Side-chain swaps in a nanobody against a mycobacterial DUF3060 protein

The target is a DUF3060 domain-containing protein from Mycobacterium, and the sequence used here may be just one domain of it.

Target sequence: MKLDGDNNTYTITGHCRRLEVFGSANRVTVDSADTISVFGDDNALIYHSGSPTINKTGNNNAVSQRSNAR

Starting nanobody (VHH): QVQLVESGGGSVQAGGSLRLSCAASGTVSLISYMGWFRQAPGKEREGVAALPVRTGKTYYADSVKGRFTVSLDNAKNTVYLQMNSLKPEDTALYYCAALARRPGTTSSSGYDMYWGQGTQVTVSA

The two are predicted to dock like this:
Amino acid sequence: MKLDGDNNTYTITGHCRRLEVFGSANRVTVDSADTISVFGDDNALIYHSGSPTINKTGNNNAVSQRSNAR
Amino acid sequence: QVQLVESGGGSVQAGGSLRLSCAASGTVSLISYMGWFRQAPGKEREGVAALPVRTGKTYYADSVKGRFTVSLDNAKNTVYLQMNSLKPEDTALYYCAALARRPGTTSSSGYDMYWGQGTQVTVSA
Repeated sequence: MKLDGDNNTYTITGHCRRLEVFGSANRVTVDSADTISVFGDDNALIYHSGSPTINKTGNNNAVSQRSNAR
Repeated sequence: QVQLVESGGGSVQAGGSLRLSCAASGTVSLISYMGWFRQAPGKEREGVAALPVRTGKTYYADSVKGRFTVSLDNAKNTVYLQMNSLKPEDTALYYCAALARRPGTTSSSGYDMYWGQGTQVTVSA
């Protein structure tokens, strides 16, 4: 899945084999992914489960896990 | 349909410089981002540098910031990667990539990624 935009909030349910985010100041939530790639600045991405390969290109991009087990 | 042709790879000693070029052809007006990825032996492909065609703001992986510069010549539809202060860790197959919108789509899934064949960069100690 490829997302291109700025200042957006994306919610992706289920599993995404490849999640690629292009742009800045986006907030993205996904249940799980195999690969997460970010191209831009000031993006915040959260995944709920799994061990994705994470690639960041740009500044101030955060990709973190927030477990649904809480 | 976008075709990408890289050039400029080679072998250099640590501390050296190389400049990669990538010419785009086909439906180039649909390209929203251009950039460079690399893949070292035994590793997954990673983003190195990219820019949106519309604004030209450059983005870099932390490992190359301050050493690499990506640029775009819109008149030639050509993206460049100037690589300075090269290290052995930069040894990889470097790919040009373009993100392009499919005609007639309006969704965030209406984009395709196009890849060049890759050009080898080898940095010896």

The site spans several strands and their adjoining loops. It includes the target's aromatic Phe22 and Phe39, the charged Lys2, Asp4 and Asp41, and a stretch from Thr57 to Asn59. Numbering runs sequentially along each chain, with no antibody scheme applied.

At the start, the binder's Ser32, Tyr33, Leu99, Tyr111 and Met113 gather around target Lys2, Asp4 and Phe22. Binder Phe37 rests on target Phe39, and binder Glu44 on target Thr53. The binder's Lys57, Tyr59, Tyr60 and Lys65 meet the target around Asp41 and Gly58.

All structures are computed, and every verdict on binding is a prediction from a modelled interface, not a measurement. Each variant is compared with the parent, meaning the best design so far.

1. Q: What does Y33R, an arginine for a tyrosine in CDR1, do? A: The swap is computed to be unfavorable. In the parent, Tyr33 lies against target Asp4 and Phe22 and hydrogen bonds to the backbone of Gly23. Arginine could in principle pair with Asp4, but the variant has no reliable pose, so the lost ring is only a likely explanation.

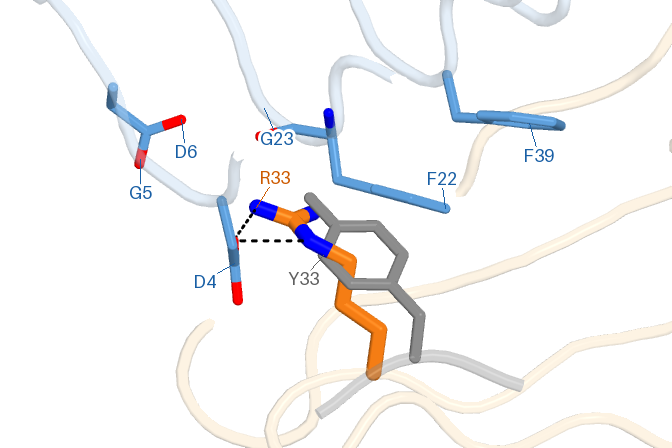
Y33R, with the old side chain in gray, the new one in orange, and target residues including Asp4, Phe22 and Gly23 in blue. Each close-up shows one of several predicted models, with close polar atoms joined by dashes; the discussion ignores those that don't recur across predictions.

2. Q: How does P52S in CDR2 fare? A: The modelled interaction gets weaker. Binder Pro52 has no consistent contact with the target, and the serine variant cannot be placed with confidence. Contacts do not explain this result, though proline's rigidity may help shape the loop.

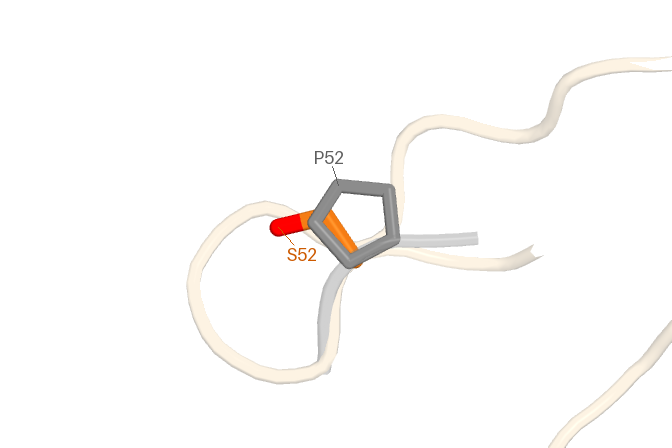
P52S, with no target residue near enough to be drawn.

3. Q: What happens with Y111H in CDR3? A: The predicted effect is positive, and this variant becomes the parent. Tyr111 simply rests against target Asp4, whereas histidine keeps that contact and adds a hydrogen bond. Binder Ser108 also gains a backbone-to-backbone hydrogen bond with Asp4. The smaller ring, with its nitrogen donor, may suit the carboxylate while letting the loop settle against the strand.

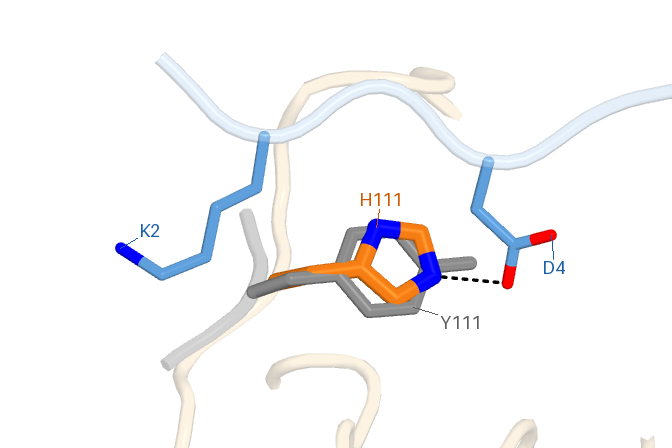
Y111H beside target Lys2 and Asp4.

4. Q: What comes of M113F, further along CDR3? A: The modelled interaction gets much weaker, so methionine stays. Met113 sits against target Lys2 and Phe22, and no trustworthy pose emerges with phenylalanine. Both are hydrophobic, which suggests that this spot needs a flexible chain more than a rigid ring.

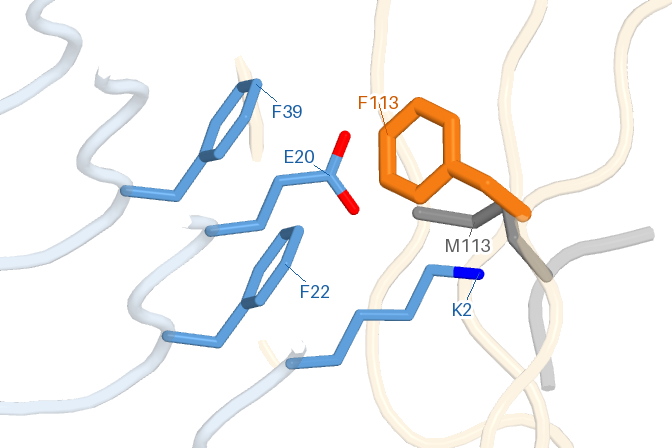
M113F with target Lys2, Glu20, Phe22 and Phe39.

5. Q: How does the design respond to Y59K in CDR2? A: This swap is computed to be strongly unfavorable. In the current parent, Tyr59 covers target Gly40, Asp41, Thr57 and Gly58 and hydrogen bonds to Ser24. Lysine leaves the pose uncertain despite the nearby acid. Glycines expose the backbone, and a broad ring probably covers such a surface better than a thin, charged chain.

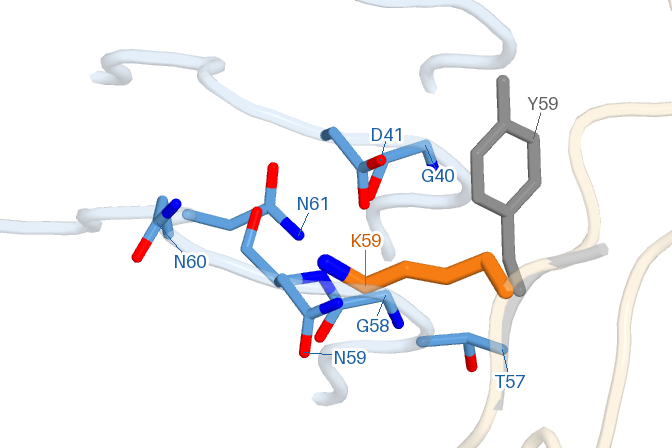
Y59K laid onto the parent's pose, near target Gly40, Asp41, Thr57 and Gly58.

6. Q: Back in CDR1, what does Y33L do? A: Its predicted effect is strongly negative. Leucine is hydrophobic, but has neither the flat ring nor the hydroxyl that tyrosine brings to target Asp4, Phe22 and Gly23. With no dependable pose the cause is an inference, but hydrophobicity alone seems insufficient here.

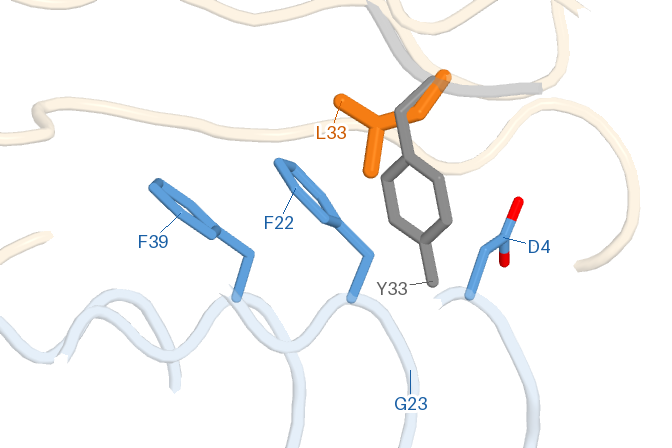
Y33L laid onto the parent's pose, with target Asp4, Phe22, Gly23 and Phe39.

7. Q: What follows from S109D, which adds an acid to CDR3? A: The modelled interaction is essentially unchanged, and the parent is kept. Ser109 only grazes target Lys2 and Leu3, and aspartate brushes Lys2 without forming a salt bridge. Neighbouring binder Ser108 loses its backbone pairing with target Asp4 and its contact with Tyr10, yet no net cost shows.

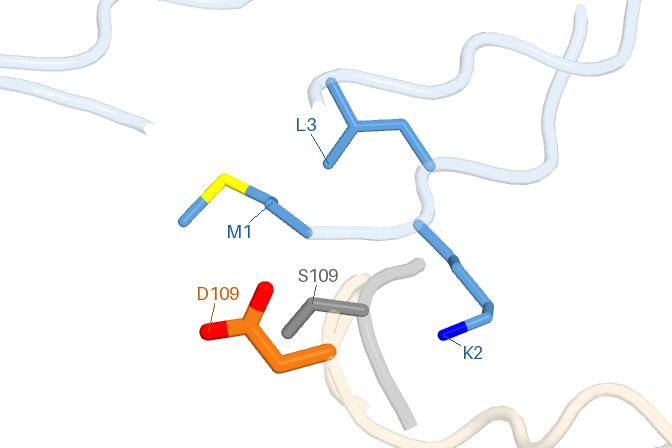
S109D near target Met1, Lys2 and Leu3.

8. Q: How does Y59H compare with the parent? A: The swap is computed to be unfavorable. Histidine still lies on target Gly40, Thr57 and Gly58, but loses tyrosine's contact with Asp41 and its hydrogen bond to Ser24. The smaller, more polar ring may cover this patch less fully.

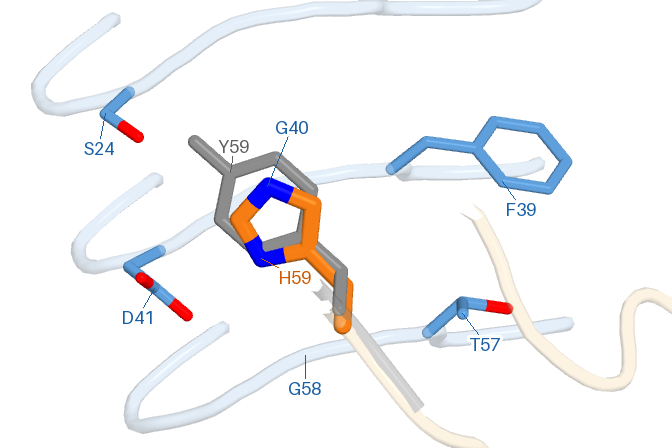
Y59H among target Ser24, Gly40, Asp41, Thr57 and Gly58.

9. Q: What is the effect of G110D in CDR3? A: The modelled interaction gets stronger, so G110D joins Y111H in the parent. Neither glycine nor aspartate keeps steady contact with the target, which leaves the gain unexplained by direct contacts. Replacing a flexible glycine might steady the loop.

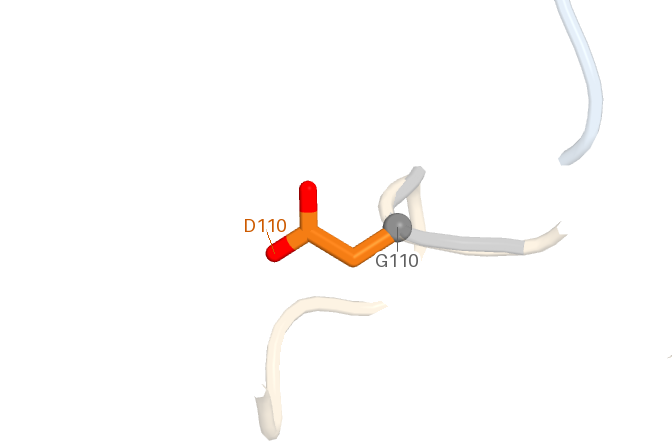
G110D, with no target residue within drawing range.

10. Q: And an aspartate at the next position, H111D? A: The predicted effect is sharply negative. Where histidine hydrogen bonds to target Asp4, the new side chain puts one negative charge beside another. Binder Ser108 also loses its hydrogen bonding to Asp4 and its contact with target Tyr10, as if repulsion displaces the loop.

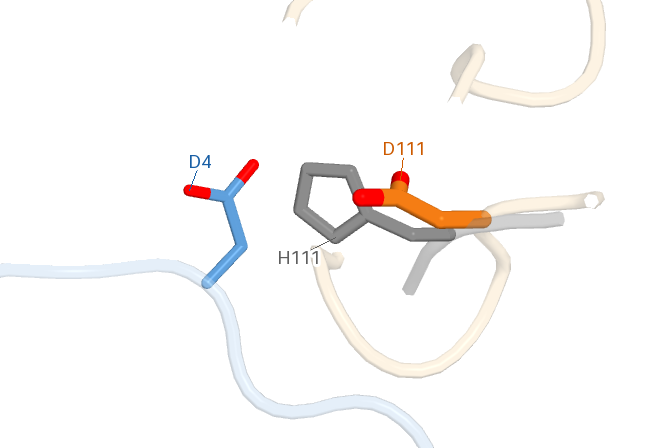
H111D next to target Asp4.

11. Q: What about the opposite charge, H111R? A: This too is computed to be highly unfavorable, and His111 stays. Arginine forms a salt bridge with target Asp4 and leans on both Asp4 and Lys2, but binder Ser108 loses its hydrogen bonding to the Asp4 backbone. The long side chain may hold the loop away from the strand, outweighing the charge match.

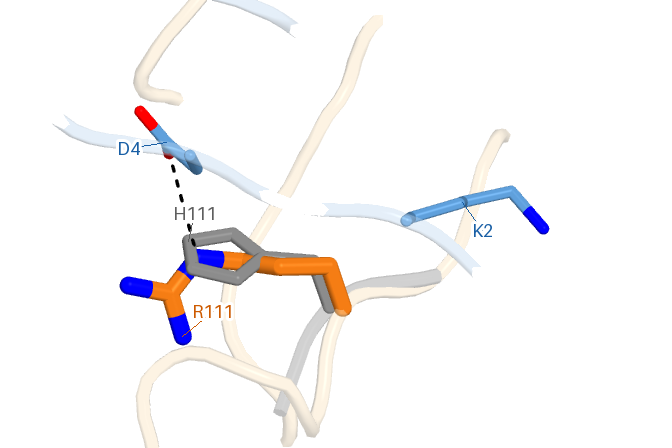
H111R with target Lys2 and Asp4.

12. Q: How does K57L in CDR2 turn out? A: The modelled interaction weakens. Binder Lys57 forms a salt bridge with target Asp41, while leucine finds no lasting contact. Losing the charge pair with nothing in return is the likely cost.

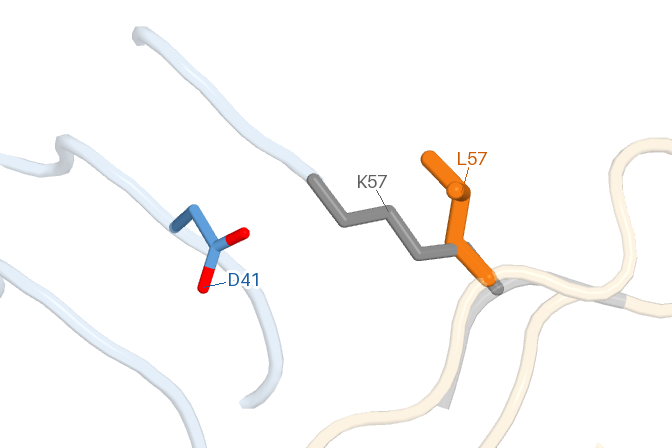
K57L and target Asp41.

13. Q: What happens when Y59F removes the tyrosine's hydroxyl? A: The predicted effect is about neutral, and the parent keeps Tyr59. Phenylalanine gives up the hydrogen bond to target Ser24 but still covers Gly40, Asp41, Thr57 and Gly58. Together with the lysine and histidine variants, this suggests that the six-membered ring matters and the hydroxyl is dispensable.

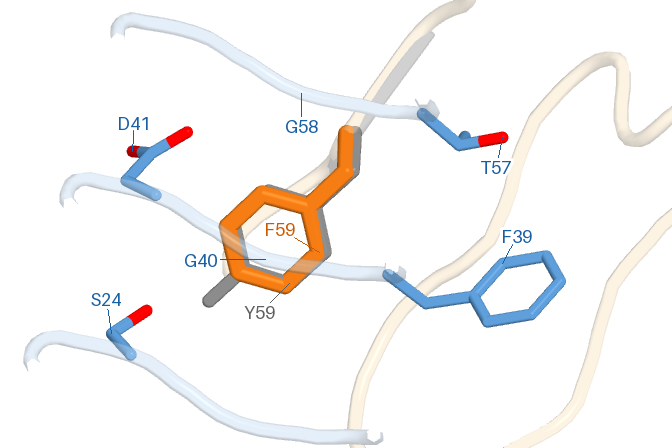
Y59F with target Ser24, Gly40, Asp41, Thr57 and Gly58.

14. Q: What does S108Y do in CDR3? A: The modelled interaction becomes far weaker. In the parent, Ser108 hydrogen bonds to the backbone of target Asp4 through its own backbone and its side chain, and it touches Tyr10. Tyrosine trades all of this for contact with target Leu3, probably because it is too bulky to sit so near the strand.

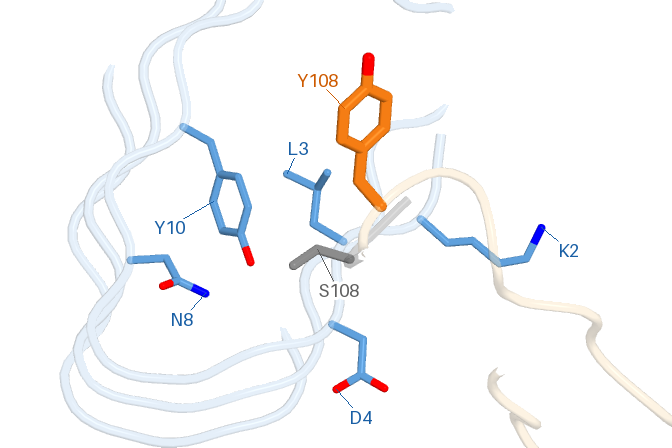
S108Y near target Leu3, Asp4, Asn8 and Tyr10.

15. Q: How does S109E fare next door? A: The swap is computed to be unfavorable. Glutamate settles against target Leu3, which serine only skims, but binder Ser108 loses its side-chain hydrogen bond to the target's Asp4 backbone. That may contribute, although S109D also disturbs Ser108, in an earlier parent, without a net penalty.

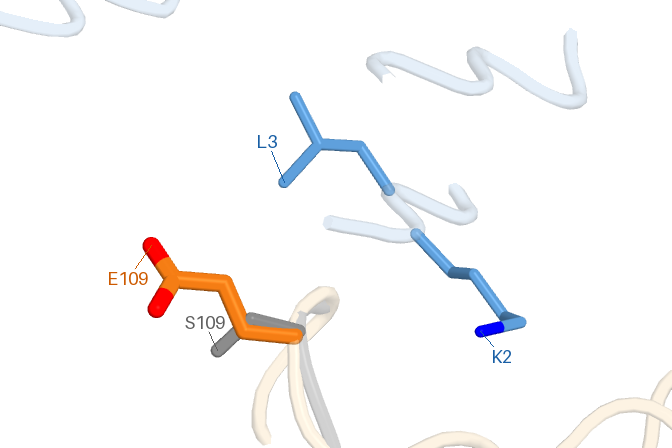
S109E beside target Lys2 and Leu3.

16. Q: What comes of A50M in CDR2? A: The predicted effect is positive, and the swap is kept. Ala50 scarcely reaches target Phe39 and Thr57, whereas methionine lies against Phe22 and Phe39. Its longer, flexible, nonpolar chain plausibly fills space beside these rings that alanine leaves empty.

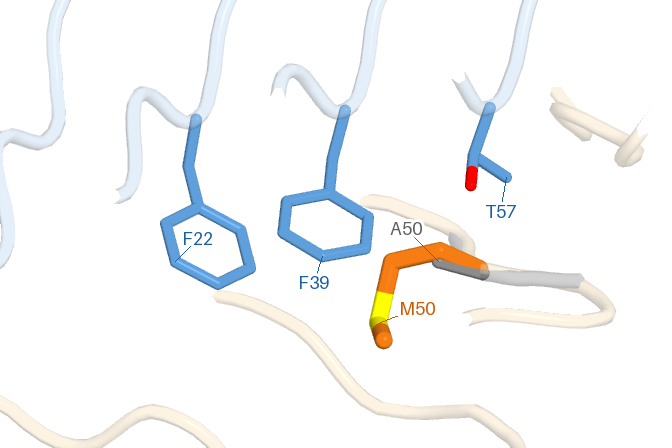
A50M with target Phe22, Phe39 and Thr57.

The best design overall carries A50M/G110D/Y111H. Its modelled interaction is much stronger than that of the starting nanobody, and the interface is predicted with moderate confidence.

Final sequence: QVQLVESGGGSVQAGGSLRLSCAASGTVSLISYMGWFRQAPGKEREGVAMLPVRTGKTYYADSVKGRFTVSLDNAKNTVYLQMNSLKPEDTALYYCAALARRPGTTSSSDHDMYWGQGTQVTVSA

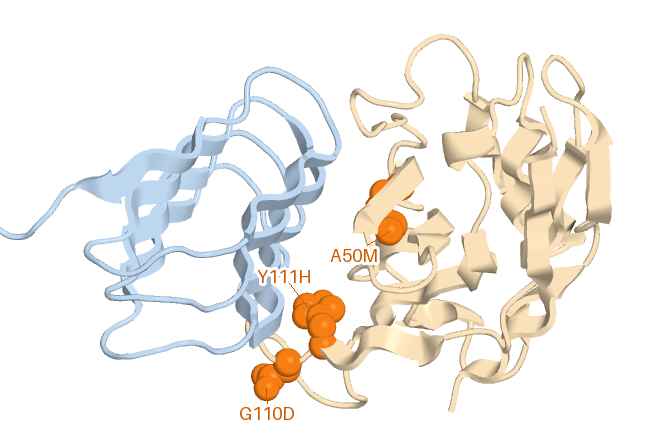
The final complex, with the target in pale blue, the binder in pale orange, and the side chains of A50M/G110D/Y111H as orange spheres.

Against the target's Phe22 and Phe39, the predictions favor well-fitted hydrophobic side chains: tyrosine at binder position 33 and methionines at 50 and 113, alongside the untested Phe37 and Leu99. At target Asp4, they favor compact hydrogen-bonding partners, His111 and Ser108, with the CDR3 backbone paired to the strand. Binder Asp110 is preferred over glycine despite having no steady contact.

Around target Asp41 and Gly58, the models favor a positive lysine at binder position 57 and tyrosine or phenylalanine at 59. The final model also has hydrogen bonds from binder Ser32, Tyr60 and Lys65, and a salt bridge from binder Arg54 to target Asp6, though no swap tests their worth.

The predictions argue against aspartate or arginine at binder position 111, bulk at 108, glutamate at 109 and phenylalanine at 113. They also disfavor giving up Pro52, the charge at 57, or the six-membered rings at 33 and 59. Throughout, they favor a new contact most when it leaves the existing packing and backbone hydrogen bonds in place.